Side-chain substitutions in a nanobody modelled against a yippee-like protein

The target is the yippee-like protein of Mesangiospermae: MGRLYIETVQNSGGEGGEGRVRKIFKCKWCKVEFASYYDILSKDFQGRFGRAYLFRNVVNISLGPSEERLLVSGWHTVCDIYCTSCQQILGWKYEKAYEESQKYKEGMYILEKERMLKEGW

The starting nanobody, numbered sequentially along its chain, is: QVQLQESGGGLEQPGGSLRLSCATSGVGFIIDAMGWYRQAPGKQRELVATFLILGDIDYADFVEGRFTISRDNAKNTVYLQMNGLRPEDTAVYYCHARIFDKRTREISDYWGQGTQVTVSS

Co-folded model of the target and the binder:
Amino acid sequence: MGRLYIETVQNSGGEGGEGRVRKIFKCKWCKVEFASYYDILSKDFQGRFGRAYLFRNVVNISLGPSEERLLVSGWHTVCDIYCTSCQQILGWKYEKAYEESQKYKEGMYILEKERMLKEGW
Amino acid sequence: QVQLQESGGGLEQPGGSLRLSCATSGVGFIIDAMGWYRQAPGKQRELVATFLILGDIDYADFVEGRFTISRDNAKNTVYLQMNGLRPEDTAVYYCHARIFDKRTREISDYWGQGTQVTVSS
């Protein structure tokens, strides 16, 4: 294990830990793993380059600076997120949502569909 | 709070058919998986079929094309059409939902009360 620590995505999608098919999203360019299919909370999001998914947990990313951004759902504070291995921009992390109905997103991640490959389905 | 209401079980002959339904009630949550598990006496609960958040369907291998899961999104209701029933399909069938609660931000598994399916000659 080198100094750059690359994590493996956990494929737990439910109770019991039965052998569910491992379904992983990976970096389109360098193939490091980002997130489990089973951590998607919503498919109804739009990123800079097309459709995006909301995830509760993402690994192997680094955070950009915190900034306020006007999104379709209103003002938020976000950080862009980048692949730790190849530095491609992937989406953003929600830090703060100003509308009460949107606060469930705080601490969660947007990954853009066109920046990922699927593995296992 | 989330409640699951199952219906449709009963007694059937080998080769017969049953249709199970399960309705979700409650507000303030996102359903990220919903489907059916079963448990025969003395056995562990096992997956039968489930919808996943992106619309993919997982069927257990033993289903062998005999059962079809479907849903009515307007009613948050999931159905299991069971054809070609066999004695080994005898079990209590449970509706299952994996729920993200927007207020508490917790993921939990919810189970229905179970509906008995009995297949005998």
């Amino acid at each position: 294990m080198g100094r750059l620590y690359i994590e493996t995505v956990q494929n737990s999608g439910g109770e019991g830990g039965e052998g569910r098919v491992r379904k992983i999203f990976k970096c389109k360019w360098c193939k490091v793993e980002f997130a489990s299919y089973y951590d998607i909370l919503s498919k109804d999001f739009q990123g800079r380059f097309g459709r995006a998914y909301l995830f509760r947990n993402v690994v192997n990313i680094s955070l950009g600076p915190s900034e306020e951004r006007l999104l379709v759902s209103g003002w938020h504070t976000v950080c862009d997120i980048y692949c730790t291995s190849c530095q491609q921009i992937l989406g953003w992390k929600y830090e703060k949502a100003y509308e009460e109905s949107q606060k469930y997103k705080e601490g969660m991640y947007i990954l853009e569909k066109e920046r990922m490959l699927k593995e296992g389905w | 709070q989330v409640q699951l209401q199952e219906s449709g079980g009963g007694l059937e002959q080998p080769g017969g058919s049953l249709r199970l339904s399960c309705a979700t009630s409650g507000v303030g949550f996102i359903i990220d998986a919903m489907g059916w598990y079963r448990q025969a006496p003395g056995k562990q609960r096992e997956l039968v079929a489930t919808f996943l958040i992106l619309g993919d369907i997982d069927y257990a291998d033993f289903v062998e094309g005999r059962f079809t899961i479907s849903r009515d999104n307007a009613k948050n209701t999931v159905y299991l059409q069971m054809n070609g029933l066999r004695p080994e399909d005898t079990a209590v069938y449970y509706c299952h939902a994996r729920i993200f609660d927007k207020r508490t931000r917790e993921i939990s598994d919810y189970w229905g009360q179970g509906t008995q399916v009995t297949v005998s000659s």

All structures and outcomes described here are computed, with effects on binding inferred from predicted complexes rather than measured.

The first round combines Ile53→Arg in CDR2 with Ile107→Pro in CDR3, and the variant ranks far below the starting design, which serves as the reference. Originally, Ile53 rests against target Tyr37, Ile40 and Leu41, and Ile107 against target Arg56. The variant cannot be placed reliably, so its contacts are unknown. A charge on a hydrophobic patch and a proline constraining the loop are both plausible liabilities.

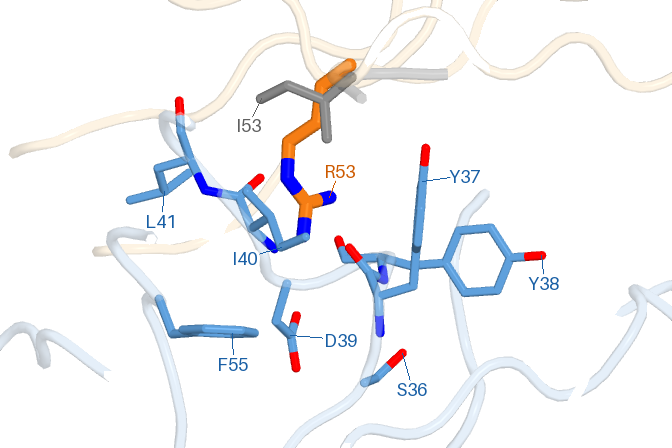
Ile53→Arg, overlaid on the reference pose near target Tyr37, Ile40 and Leu41, with the old side chain gray, the new one orange and target residues blue. Here and below, any dashes link polar atoms that lie close in one sampled model; the text follows the consensus of the predictions, so the two can differ.

With Leu54→Ile in CDR2 and Lys102→Asn in CDR3, computed binding goes down sharply, and no dependable pose emerges. In the reference, Leu54 lies among target Tyr37, Ile40, Lys43 and Tyr53, its backbone hydrogen-bonded to Tyr37, while Lys102 leans on target Tyr104. Isoleucine branches closer to the backbone and may fit poorly, and asparagine offers an aromatic ring less nonpolar surface than the lysine stem does.

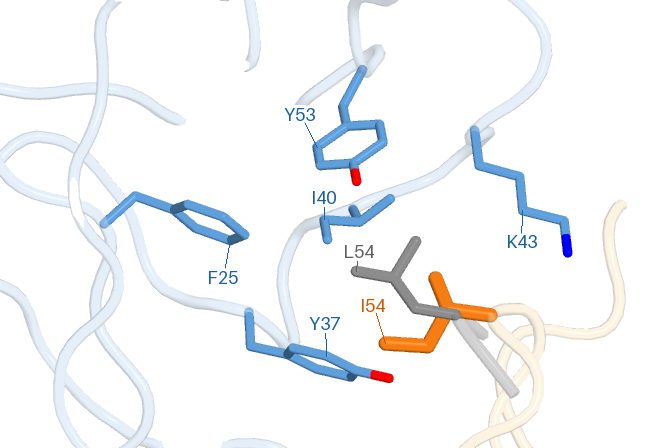
Leu54→Ile, overlaid on the reference pose among target Phe25, Tyr37, Ile40, Lys43 and Tyr53.

Ile53→Pro together with Ile107→Arg is strongly disfavored by the calculation. The binding geometry is uncertain, but proline would cover less of the hydrophobic patch around target Ile40, and arginine would bring a like charge toward target Arg56.

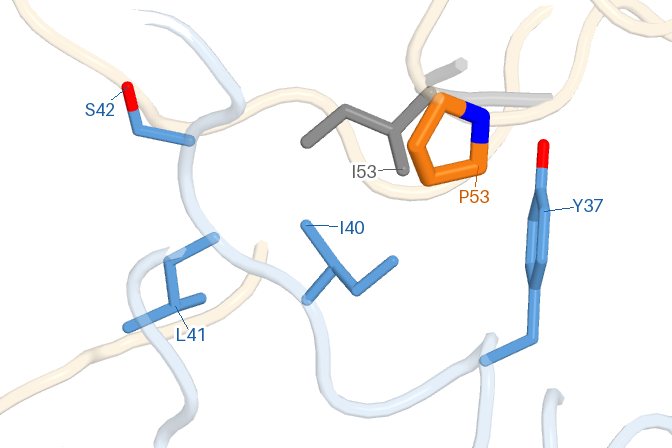
Ile53→Pro, overlaid on the reference pose beside target Tyr37, Ile40, Leu41 and Ser42.

The next round pairs Leu52→Val in CDR2 with Lys102→Ser and ranks much lower, without a trustworthy complex. Both substitutions shorten a side chain that meets a target tyrosine, Tyr37 for Leu52 and Tyr104 for Lys102. Lost packing at either ring could account for the result.

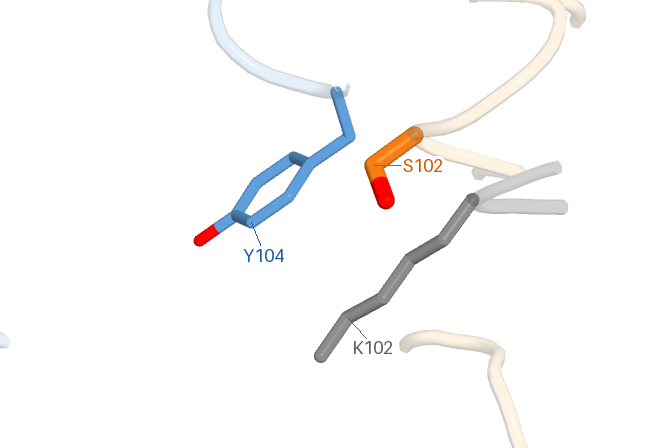
Lys102→Ser, overlaid on the reference pose next to target Tyr104.

For Ile53→Lys with Arg105→Lys in CDR3, computed binding falls steeply and the pose is unresolved. In the reference, Arg105 lies against target Tyr104 and hydrogen-bonds to the backbone of Lys103, Tyr104 and Glu106. Lysine keeps the charge but lacks the broad guanidinium group suited to such a network. Position 53 also receives a charge again, so the effects cannot be separated.

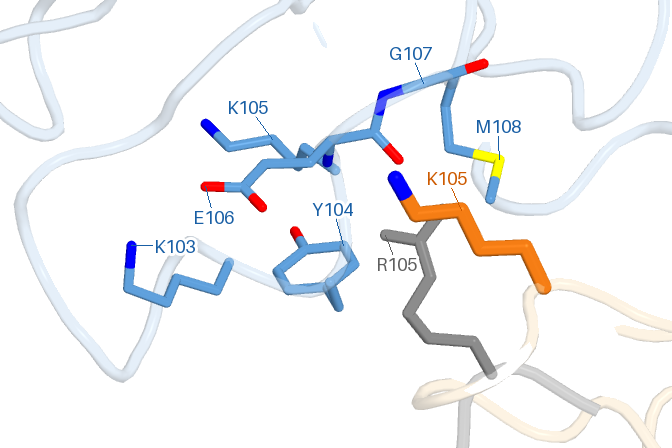
Arg105→Lys beside target Lys103, Tyr104 and Glu106.

Combining Ile53→Ser with Phe100→Leu in CDR3 gives a design that ranks far lower and has no well-defined placement. Phe100 ordinarily spans target Leu41, Tyr104 and Met108. A smaller, nonaromatic leucine may underfill that space, while serine gives up most of the nonpolar surface at position 53.

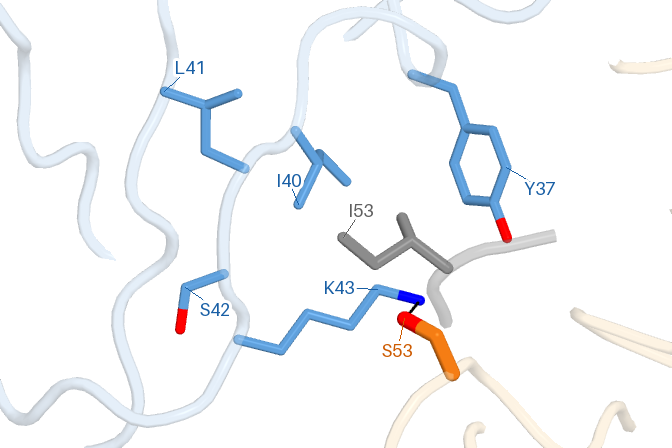
Ile53→Ser near target Tyr37, Ile40, Leu41 and Ser42.

Asp58→Glu in CDR2 with Ser108→Glu in CDR3 ranks higher, and the pair enters the reference. Asp58 forms a salt bridge with target Lys23. Glu58 keeps it, adds a salt bridge to target Arg20 and hydrogen-bonds to target Tyr38, presumably because the extra methylene extends its reach. Binder position 108 has no persistent target contact before or after, so Glu58 is the likelier contributor, although it is not tested alone.

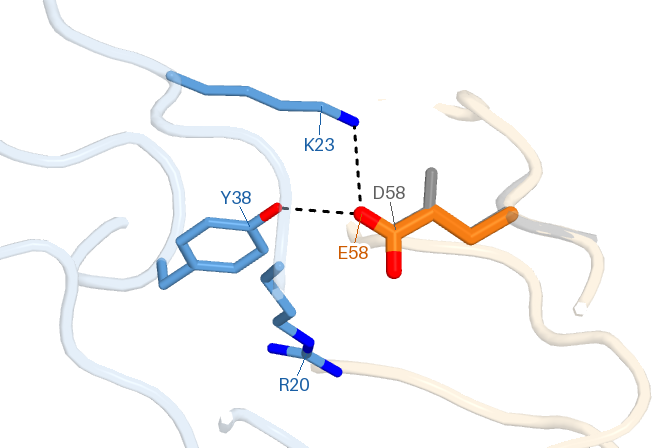
Asp58→Glu with target Arg20, Lys23 and Tyr38.

Against this reference, Ile30→Val in CDR1 with Leu54→Phe is heavily disfavored, and the prediction settles on no reliable pose. Ile30 only grazes target Leu41, Ser42 and Tyr104, whereas Leu54 is closely surrounded. A phenyl ring may crowd that site. Together with the isoleucine variant, this suggests a preference for the shape of leucine, though each variant carries a second substitution.

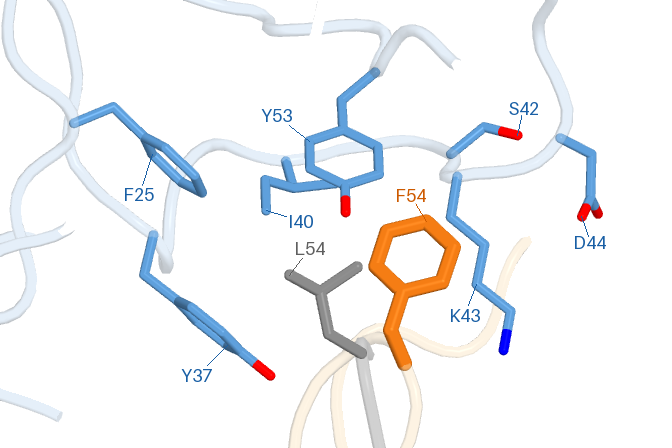
Leu54→Phe, overlaid on the reference pose among target Phe25, Tyr37, Ile40, Lys43 and Tyr53.

When Gly55→Tyr and Glu58→Pro are made together in CDR2, computed binding goes down greatly. No credible complex is obtained, but proline necessarily removes the carboxylate that engages target Arg20, Lys23 and Tyr38. Gly55 makes only glancing contact with target Tyr37, and a bulky replacement could clash there or disturb the turn.

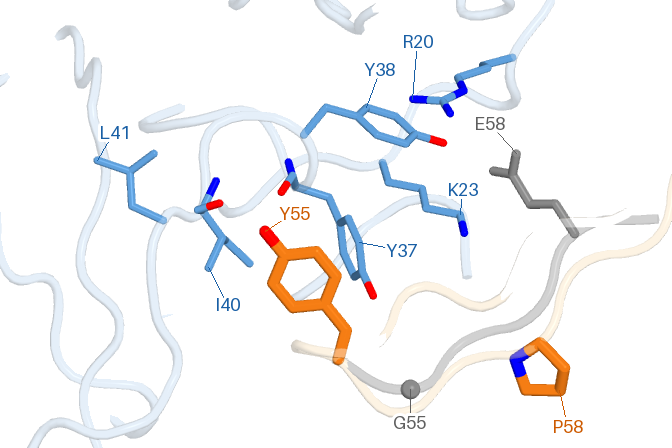
Gly55→Tyr and Glu58→Pro, overlaid on the reference pose near target Arg20, Lys23, Tyr37 and Tyr38.

Asp56→Gly in CDR2 with Ile107→Leu ranks well below the reference, a large drop that leaves the pose undetermined. Asp56 both lies against target Tyr37 and hydrogen-bonds to it, and glycine has no side chain for either role. Since Ile107 only brushes target Leu41 and Arg56 in this reference, the loss of the aspartate seems the more probable cause.

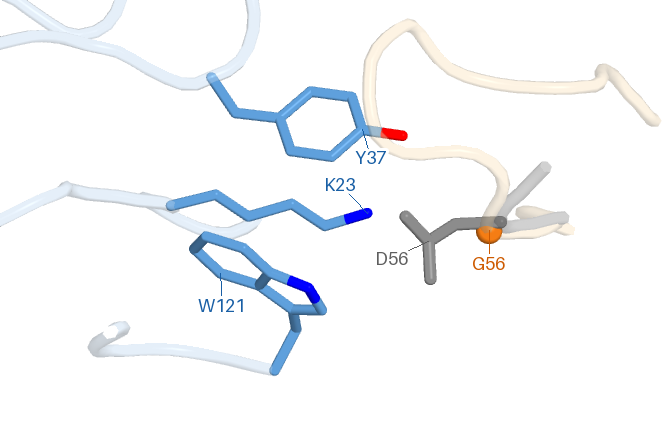
Asp56→Gly, overlaid on the reference pose near target Lys23, Tyr37 and Trp121.

The calculation favors Asp32→Leu in CDR1 with Lys102→Met, and both are carried forward. Asp32 scarcely reaches target Ile40, whereas Leu32 packs against target Leu41, a contact that binder Ile53 now gives up. Met102 lies on target Tyr104 as the lysine does. Each substitution replaces a charge with a nonpolar side chain beside a hydrophobic target residue, which probably lowers the cost of excluding water.

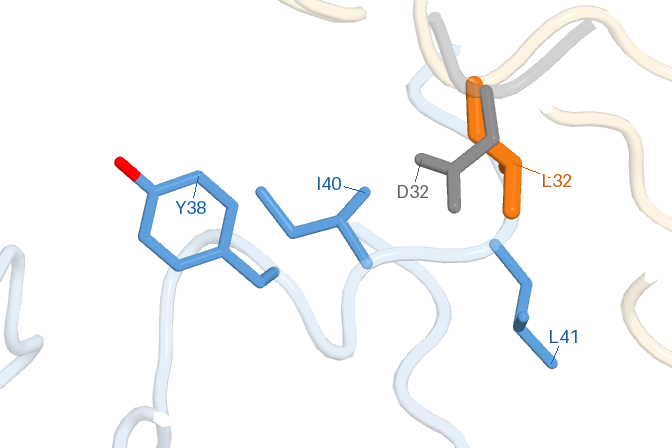
Asp32→Leu beside target Tyr38, Ile40 and Leu41.

Leu52→Tyr with Asp109→Gly in CDR3 ranks lower, so the reference is unchanged. Tyr52 meets target Tyr37 and Tyr38 just as leucine does, and Gly109 loses only a marginal contact with target Glu15. Nearby, however, Glu58 loses its salt bridge to target Lys23 and its hydrogen bond to Tyr38, while Asp56 takes up Lys23. The larger ring may disturb this polar network, although added flexibility from glycine could also matter.

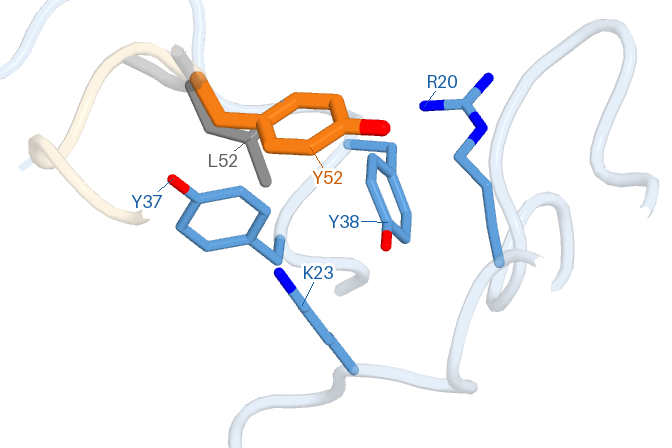
Leu52→Tyr near target Arg20, Lys23, Tyr37 and Tyr38.

Computed binding drops far below the reference with Leu32→Phe and Met102→Trp. Aliphatic side chains on target Leu41 and Tyr104 give way to large rigid rings, and the complex is no longer predicted with confidence. At least one of these sites may have little room for added bulk.

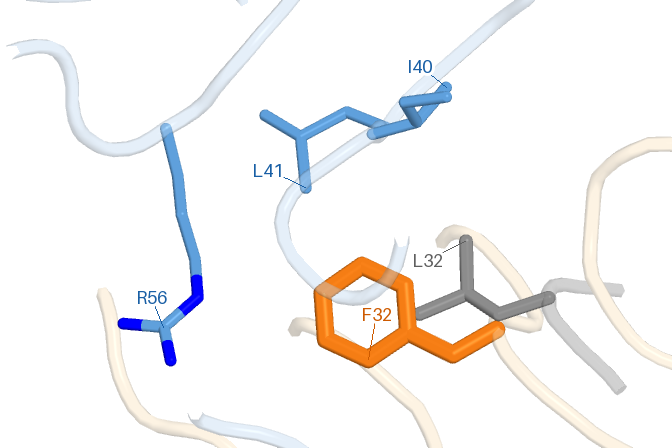
Leu32→Phe near target Ile40, Leu41 and Arg56.

With Met102→Leu and Asp109→Asn, computed binding goes up, and the variant becomes the reference. Leu102 maintains the packing on target Tyr104. Asn109 remains at the fringe of target Glu15 but removes a like charge, which may ease the approach of that loop. Elsewhere, the binder's own framework Tyr37 gains a hydrogen bond to target Glu18, and Glu58 and Arg98 bond to the backbone of target Gly19 and Tyr38, respectively. Neither substitution can be credited alone.

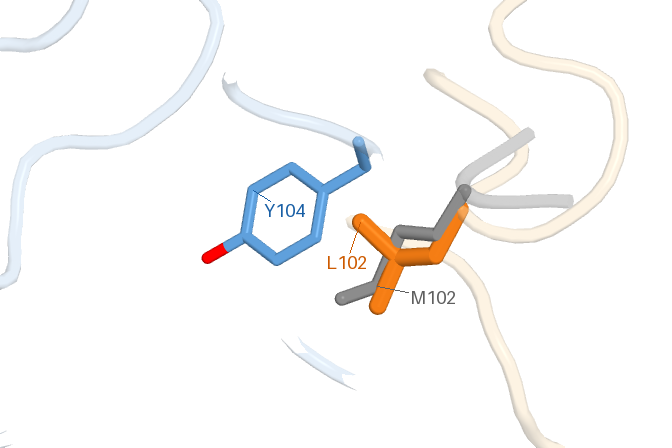
Met102→Leu against target Tyr104.

Ile53→Pro, now paired with Ile107→Val, ranks far lower. Pro53 retains target Tyr37 and Ile40 but loses Ser42, and Val107 retains target Arg56 but loses Leu41. Binder Asp56 no longer packs against target Tyr37, and the hydrogen bonds to target Glu18 and Gly19 disappear, although Glu58 regains a salt bridge to target Arg20. The smaller side chains appear to loosen the interface beyond their own sites.

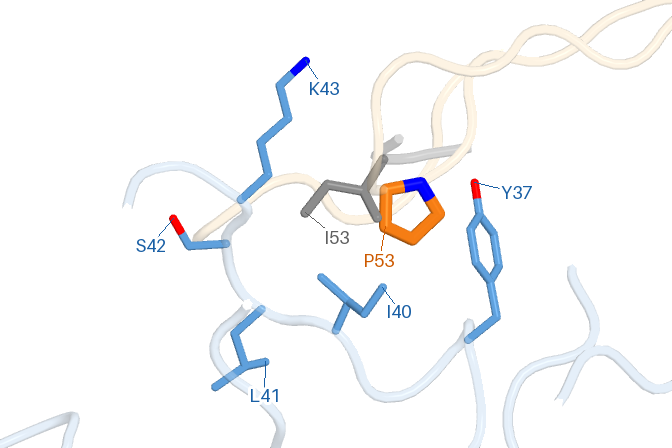
Ile53→Pro beside target Tyr37, Ile40, Leu41 and Ser42.

The best design overall is that of round fourteen, which carries Asp32→Leu, Asp58→Glu, Lys102→Leu, Ser108→Glu and Asp109→Asn. It ranks far above the start and has a confidently predicted interface.

Its sequence is: QVQLQESGGGLEQPGGSLRLSCATSGVGFIILAMGWYRQAPGKQRELVATFLILGDIEYADFVEGRFTISRDNAKNTVYLQMNGLRPEDTAVYYCHARIFDLRTREIENYWGQGTQVTVSS

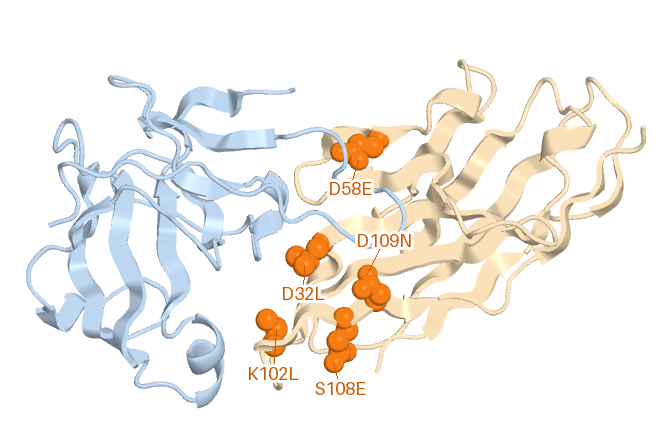
The whole final complex, with the target pale blue, the binder pale orange and side chains that differ from the start as orange spheres.

On this target, the predictions favor close nonpolar packing bordered by specific polar contacts. Around target Tyr37, Tyr38 and Ile40, they favor Leu52, Ile53 and Leu54 in the binder, with Asp56 hydrogen-bonding to target Tyr37 and Trp121. Around target Leu41, Tyr104 and Met108, they favor the ring of Phe100 accompanied by medium-sized aliphatic residues, namely Leu32, Leu102 and Ile107. At the borders, the preferred design has Glu58 reaching target Lys23 and Tyr38, Arg105 bonding to the target backbone at Tyr104 and Glu106, and a neutral Asn109 near the acidic, glycine-rich loop.

Because substitutions are made in pairs, the cautions for individual positions remain inferences. The calculation disfavors designs with charged, small polar or proline residues at binder position 53, altered shapes at 52 or 54, large rings at 32 and 102, short polar residues at 102, or no carboxylate at 56 or 58.